Researcher: The target is a transglycosylase domain-containing protein from Rheinheimera sp., possibly just one domain of it. Its sequence: MEIPDSFTSYLIAAEDHRSPFHYGVDHIGIFRALFCRILNGETQGASTIEQQFVRVVTGDYSHSILRKLKEQMLAILLTKKRSKEDIAKAYLAIAYYGHNCAGTKGVESILGNSIQQASEKQIILIVARLKYPKPSTNVVRWEGKIHHRALYIKARHQRATNKSRHRMLRTVA

The starting design is an 80-residue minibinder: MADRLERMYEFGSKFLSPRRAEKLRVFYELVKDDDDSAAAEFMFLMVAPSLHRNEALGIDDDDDGDAFDDDDDDDDDDDD

Predicted complex (target, then binder):
Amino acid sequence: MEIPDSFTSYLIAAEDHRSPFHYGVDHIGIFRALFCRILNGETQGASTIEQQFVRVVTGDYSHSILRKLKEQMLAILLTKKRSKEDIAKAYLAIAYYGHNCAGTKGVESILGNSIQQASEKQIILIVARLKYPKPSTNVVRWEGKIHHRALYIKARHQRATNKSRHRMLRTVA
Amino acid sequence: MADRLERMYEFGSKFLSPRRAEKLRVFYELVKDDDDSAAAEFMFLMVAPSLHRNEALGIDDDDDGDAFDDDDDDDDDDDD
């Protein structure tokens, strides 16, 4: 089954603020900034949806500089070819959600029903699991993290929805 | 031109586990329809060998012991 747009709207709202590099404006400057961050050991932090998709699809989680450069280059190229919504759908379709729980089959197993009928809480849980996949051990620590992440995702989505409504009202005028 | 990317995909999807084959399929569907076939082919050449390397070496793509916590960071709740 295809991933509904409701899932991608929550994912994008939670992660969209992590695309501050203005990829459509100065590609050379973006590459230089990313190389400097990687060389200075600043590889933790702001991963875009595109970067997360590239890590999952390649299966390459090594900590080498070459892997990080490849990831950045692929993410930039994908951004130029497809919308963030399309990339978000692809990512949700192959992502790891926890022990024995990956891809669209993993999503269906978590929901216990049709993906198209997922409630808001279920959608938020799926999106939260992208950051914090359910581990085979130490589930109590995970439960605390996943709860906090779910609250964050809901808040980000509400803010994004409010901004869209305000912009739409101004445009209609 | 049952084009070069499509032939690359048909060849590259062989001998992968169901999990890795599904990853490659989703990637192929994402990039197959565009006006820049050279860019799509280049990206495919960077993705498919990585999956095959992991397959040949028996590396687990989905390690449940170390989730993505090193590469994902919580940003400030302040935006722009």
């Amino acid at each position: 089954m295809e991933i509904p747009d409701s899932f991608t709207s929550y994912l994008i709202a939670a992660e969209d603020h992590r695309s501050p590099f203005h990829y459509g404006v100065d590609h050379i400057g973006i590459f230089r900034a990313l190389f400097c961050r990687i060389l200075n050991g600043e590889t933790q932090g702001a991963s875009t949806i595109e970067q997360q998709f590239v890590r999952v699809v390649t299966g390459d989680y090594s900590h080498s500089i070459l892997r990080k450069l490849k990831e950045q280059m692929l993410a930039i190229l994908l951004t130029k070819k497809r919308s963030k919504e399309d990339i978000a759908k692809a990512y949700l379709a192959i992502a790891y959600y926890g022990h024995n729980c990956a891809g669209t089959k993993g999503v269906e197993s978590i929901l216990g029903n049709s993906i198209q009928q997922a409630s808001e809480k279920q959608i938020i849980l799926i999106v939260a699991r992208l950051k914090y996949p359910k581990p085979s051990t130490n589930v109590v620590r995970w439960e605390g993290k996943i709860h906090h992440r779910a609250l964050y995702i809901k808040a980000r989505h509400q803010r994004a929805t409010n901004k869209s409504r305000h912009r739409m009202l101004r445009t209609v005028a | 031109m049952a084009d070069r990317l499509e032939r690359m995909y048909e060849f590259g999807s062989k001998f992968l586990s169901p999990r890795r084959a599904e990853k490659l399929r989703v990637f192929y569907e994402l990039v197959k329809d565009d006006d820049d076939s050279a860019a799509a082919e280049f990206m495919f050449l960077m993705v498919a060998p990585s999956l095959h390397r992991n397959e040949a070496l028996g590396i687990d793509d989905d390690d449940d012991g170390d989730a993505f916590d090193d590469d994902d960071d919580d940003d400030d709740d302040d935006d722009d």

What is the site like?

Modeller: It combines greasy helical surfaces around target Phe53, Val57, Leu74 and Ile94, basic residues such as Lys81, and loops bearing Tyr61 and Tyr96. All structures and binding outcomes here are computed, not measured.

Researcher: Take R19A/L30F/D62E. Binder Arg19 hydrogen-bonds to the target's Ile94 backbone and touches Ala102, Leu30 lies against target Phe53, Arg82, Asp86 and Ala90, and Asp62 meets target Tyr96.

Modeller: Predicted binding is much weaker than the starting baseline's. Phe30 adds target Leu78 and Ile87, and Glu62 keeps Tyr96, but Ala19 holds nothing. Losing the arginine's reach may outweigh the extra packing.

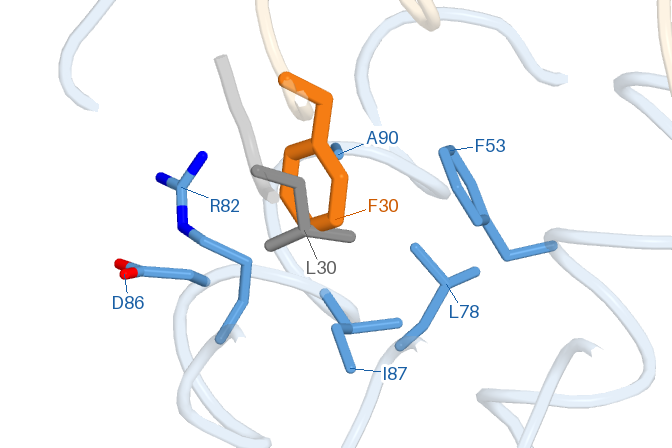
L30F near target Phe53, Leu78 and Ile87, with the old side chain gray, the new one orange and target residues blue. The close-ups each come from a single predicted structure, whose polar contacts are dashed; the discussion ignores those that don't recur across predictions.

Researcher: What about R19V/R53H/F68V? Besides Arg19, this changes binder Arg53, which grazes target Asp60, and Phe68, which rests on target Tyr61.

Modeller: Again, predicted binding is far weaker. Val68 keeps Tyr61, while Val19 and His53 have no lasting contact. The missing Arg19 hydrogen bond is a shared suspect.

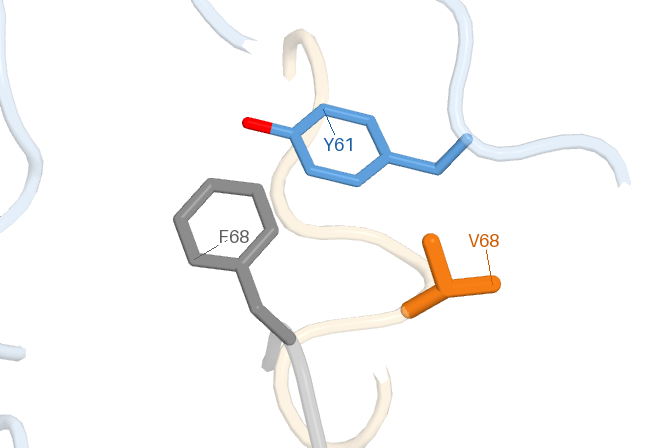
F68V beside target Tyr61, with the old binder laid onto the new pose.

Researcher: And M46Q/H52L/D74G? Binder Met46 touches target Lys70, Met73 and Leu74, His52 is free, and Asp74 forms salt bridges with target Lys131 and Arg149.

Modeller: Predicted binding hardly changes, so the baseline stays. Gln46 keeps Leu74, and its backbone hydrogen-bonds to Lys70. Leu52 and Gly74 make no steady contact, suggesting those salt bridges are dispensable.

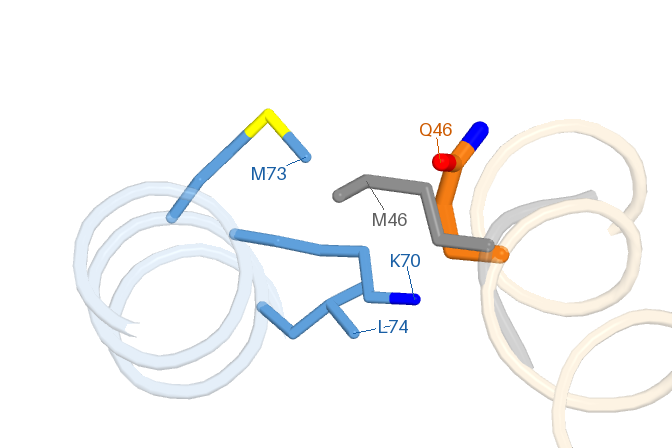
M46Q with target Lys70, Met73 and Leu74.

Researcher: In K32E/D36A/N54D, binder Lys32 brushes target Arg82, Asp36's backbone bonds to target Lys81, and Asn54 bonds to the target's Gly59 backbone.

Modeller: This gives much weaker predicted binding, with no reliable placement. Aspartate lacks asparagine's side-chain hydrogen-bond donor, which could matter, but the cause is unresolved.

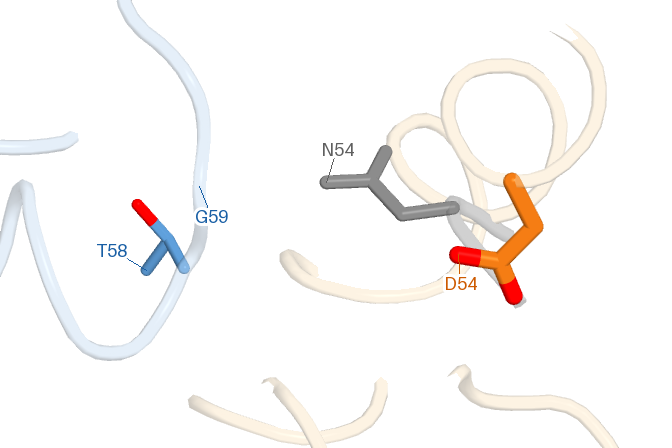
N54D near target Thr58 and Gly59.

Researcher: What does A39E/G65A do? Neither binder residue has a steady target contact.

Modeller: Predicted binding is stronger, and this becomes the baseline. Glu39 lies against target Leu77 and forms salt bridges with Lys80 and Lys81, while Ala65 just reaches target Tyr61. Charge pairing probably helps, though alanine may also steady its helix.

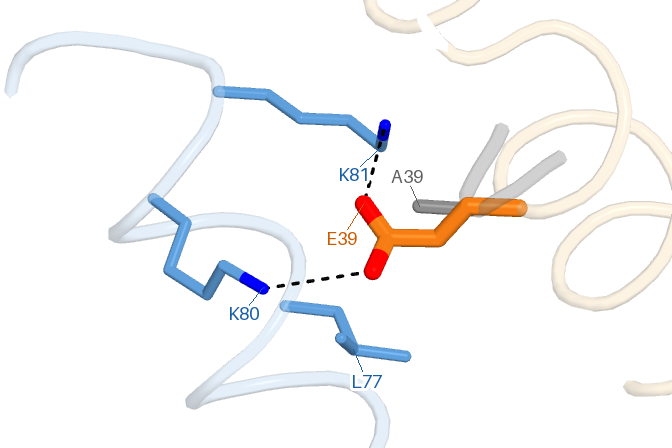
A39E with target Leu77, Lys80 and Lys81.

Researcher: Consider K23I/N54M. Binder Lys23 lies along target Val56, Val57 and Ile94 and bonds to Val56's backbone. Asn54 has its Gly59 bond.

Modeller: The prediction is weaker binding. Ile23 keeps Val57 and Ile94, and Met54 touches Gly59, but neither side chain can supply the lost hydrogen bonds, a plausible cost.

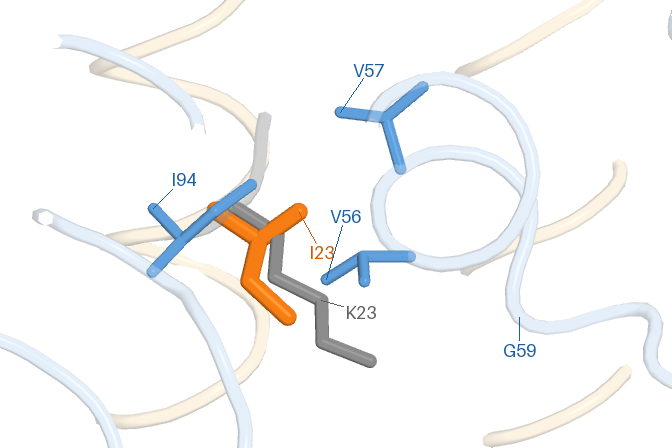
K23I among target Val56, Val57 and Ile94.

Researcher: S37K/N54M/D66A also replaces Asn54, along with binder Ser37 and Asp66, which have no stable partners.

Modeller: Predicted binding is about level, leaving the baseline in place. Lys37 is free, Met54 touches target Gly59, and Ala66 meets target Lys131 and Pro133. Methionine seems tolerable, pointing to K23I in the previous variant, unless Ala66 compensates here.

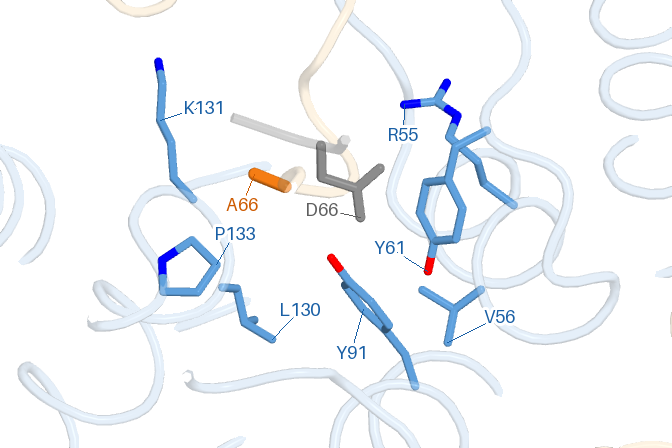
D66A near target Lys131 and Pro133.

Researcher: How about D66A/D70G/D74G? Binder Asp66 is unengaged, Asp70's backbone bonds to target Lys131, and Asp74 now only skims target Arg149 and Tyr152.

Modeller: Stronger predicted binding makes this the new baseline. The pose shifts, bringing binder Ala65 and Ala66 against target Tyr96 and binder Phe68 against target Arg55. The glycines touch little. Less crowded negative charge and more flexibility may let this acidic stretch settle.

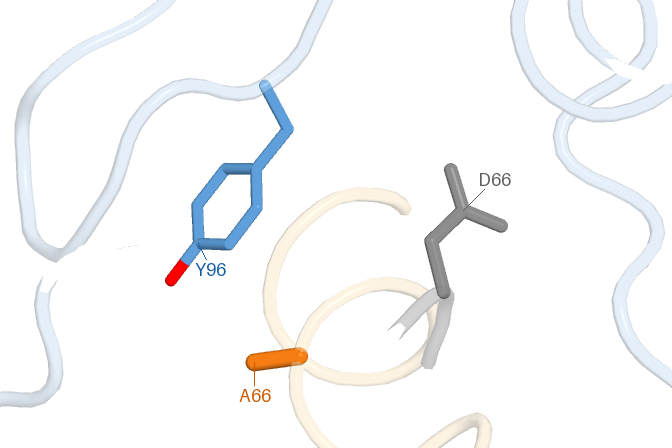
D66A beside target Tyr96, with the old binder laid onto the new pose.

Researcher: R19N/D34G changes binder Arg19, still bonded to target Ile94, and Asp34, which forms a salt bridge with target Lys81.

Modeller: Binding is predicted to be far weaker, and no dependable pose emerges. Asparagine is probably too short to replace arginine, and glycine cannot pair with lysine.

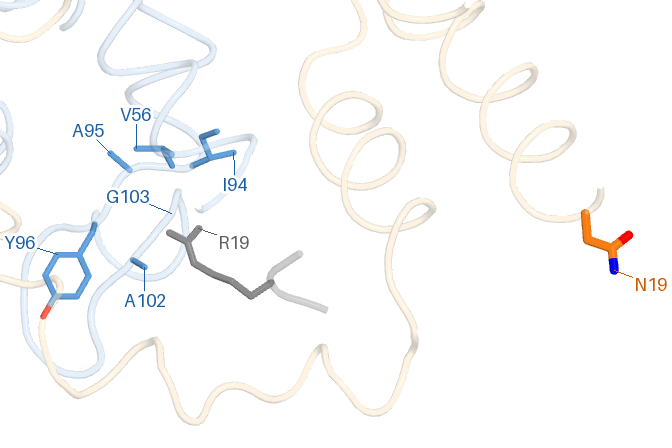
R19N near target Ile94 and Ala102, with the variant laid onto the earlier design's pose.

Researcher: And R19H/E22D? Alongside Arg19, this edits binder Glu22, which lightly touches target Ile94.

Modeller: It comes out weaker in predicted binding. His19 only grazes target Ile94 and Ala102, and Asp22 grazes Ala93 and Ile94. Histidine, too, seems unable to reach that backbone for a hydrogen bond.

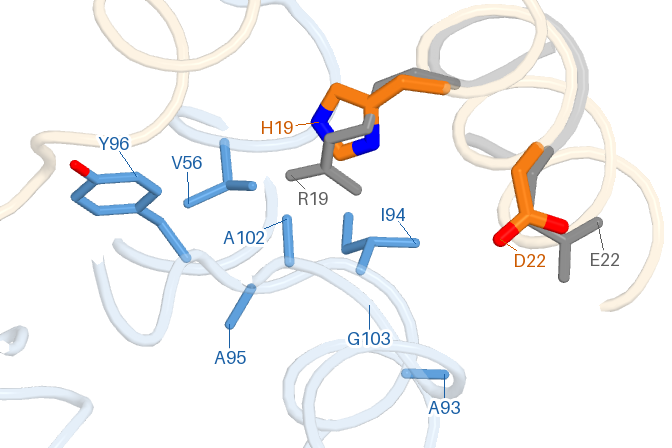
R19H and E22D near target Ala93, Ile94 and Ala102.

Researcher: In S50H/D61I/F68V, binder Ser50 bonds to the target's Thr58 backbone, Asp61 touches target Gly59, and Phe68 contacts target Arg55, Tyr61 and His63.

Modeller: Weaker binding is predicted. His50 trades the backbone bond for one to target Lys70, Ile61 adds Tyr61, and Val68 loses contact. Small serine and broad phenylalanine may simply fit better.

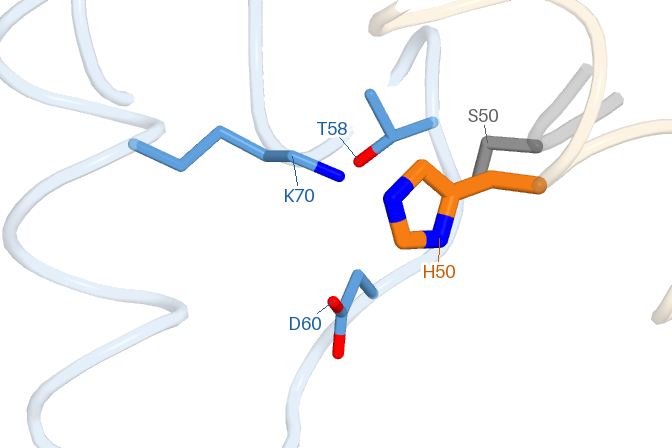
S50H with target Thr58, Asp60 and Lys70.

Researcher: What of E39Q/M43L/D71H? Binder Glu39 pairs with target Lys80 and Lys81, Met43 spans target Leu74, Leu77, Leu78 and Lys81, and Asp71 brushes target Thr43, Gln44, His63 and Lys68.

Modeller: Predicted binding weakens. Gln39 loses the salt bridges, Leu43 keeps only Leu77, and His71 skims target Gly45 to Ser47. Lost charge and reduced packing could both contribute.

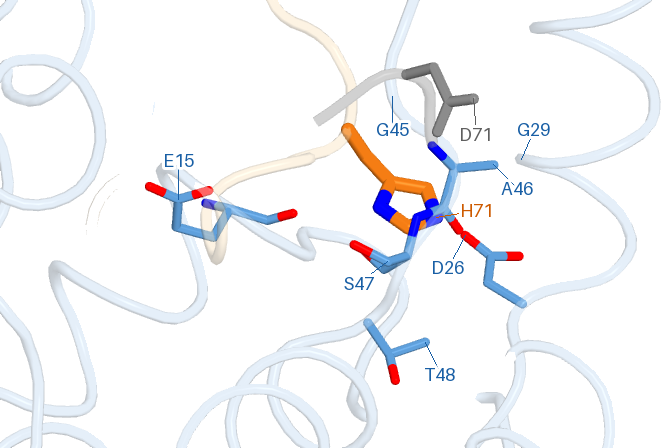
D71H near target Gly45, Ala46 and Ser47, with the old binder laid onto the new pose.

Researcher: L51F/D71G changes the lightly engaged Asp71 and binder Leu51, which rests against target Thr58.

Modeller: Here predicted binding is much weaker. Phe51 moves to target Val57 and Gly71 is free. Binder Asn54 loses its backbone partner, and binder Asp72 its salt bridges with target Arg55 and Arg67. The bulkier ring may displace the binder, though the glycine could share responsibility.

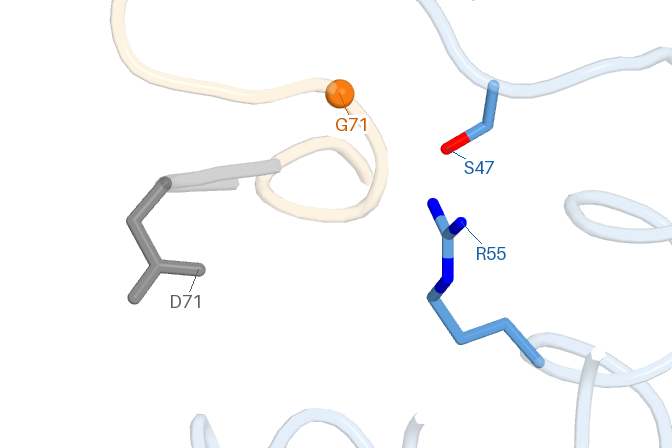
D71G near target Ser47 and Arg55, with the old binder laid onto the new pose.

Researcher: Take K23D/G70F. Binder Lys23 has its bond to target Val56, and Gly70 has no partner.

Modeller: The result is far weaker predicted binding. Phe70 finds target Leu130, but Asp23 retains only Ile94. Short, acidic aspartate probably suits neither the greasy surface nor a backbone carbonyl.

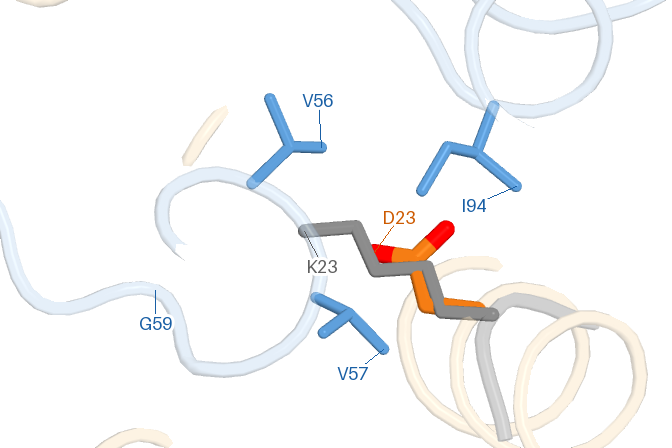
K23D with target Val56, Val57 and Ile94.

Researcher: And D62W/D71W? Binder Asp62 rests on target Tyr96, and Asp71 has only glancing contacts.

Modeller: Predicted binding is weaker. Trp62 moves to target Asn100 and Ala102, and Trp71 meets target Tyr132. Binder Leu51, Asp61 and Ala65 lose contacts, so accommodating the rings may cost more than it returns.

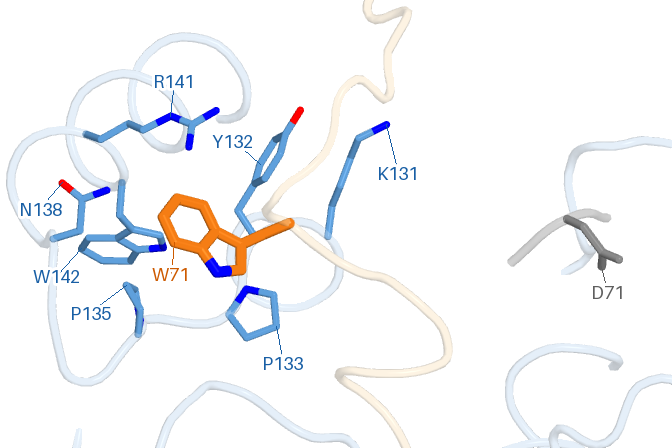
D71W near target Tyr132, with the old binder laid onto the new pose.

Researcher: K23Y/D62W replaces binder Lys23, bonded to target Val56, and Asp62, against target Tyr96. What follows?

Modeller: Much weaker predicted binding. Tyr23 keeps lysine's packing partners without the hydrogen bond, and Trp62 stays against Tyr96, adding a backbone bond. Binder Arg19 also loses its hold, suggesting that packing alone cannot anchor this helix.

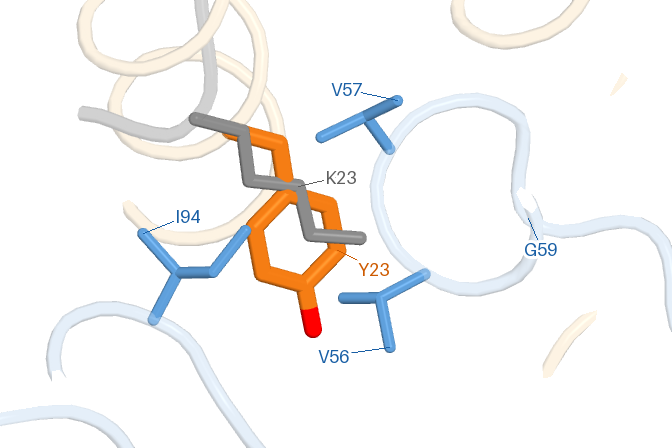
K23Y among target Val56, Val57 and Ile94.

Researcher: What about R19V/L30I/E39Q? Binder Arg19 holds target Ile94, Leu30 touches target Phe53, Arg82 and Ala90, and Glu39 pairs with the target lysines.

Modeller: Predicted binding falls to a much weaker level. Val19 makes no lasting contact, Ile30 loses Phe53, and Gln39 keeps its packing without salt bridges. Any of these losses could contribute.

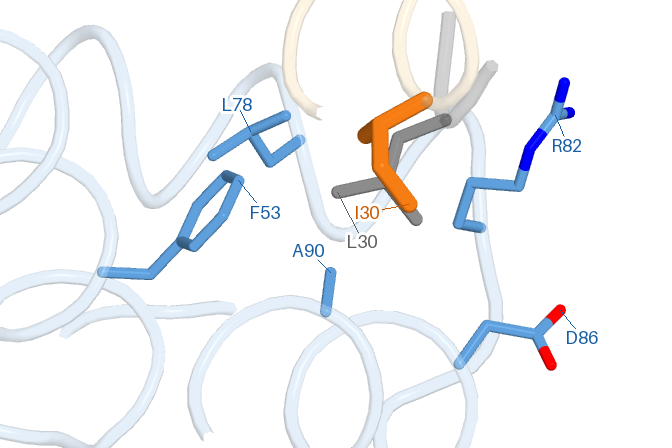
L30I with target Phe53, Arg82 and Ala90.

Researcher: Which design is best overall, and what does this target want?

Modeller: The best carries A39E/G65A/D66A/D70G/D74G, with a confidently modelled interface and stronger predicted binding than the start: MADRLERMYEFGSKFLSPRRAEKLRVFYELVKDDDDSAEAEFMFLMVAPSLHRNEALGIDDDDDAAAFDGDDDGDDDDDD

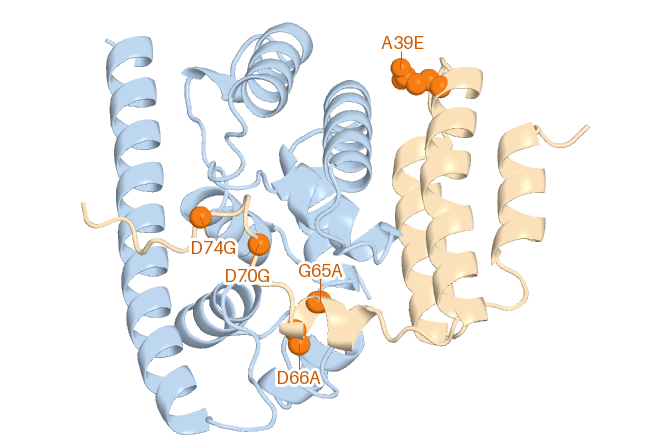
The final complex, with the target pale blue, the binder pale orange and side chains that differ from the start as orange spheres.

Modeller: The predictions favor long hydrogen-bond donors, binder Arg19 and Lys23, reaching the target backbone at Ile94 and Val56. They favor Leu30, Met43 and Leu51 against the target's helices, small polar Ser50 at target Thr58, and acidic Asp34 and Glu39 by target Lys81. Further along, they favor alanines at binder positions 65 and 66 beside target Tyr96, aromatic Phe68, and glycines at 70 and 74.

They disfavor replacing Arg19 or Lys23, neutralizing Glu39, and adding bulky rings at binder positions 51, 62 or 71. Every variant combines edits, so these individual preferences remain inferences.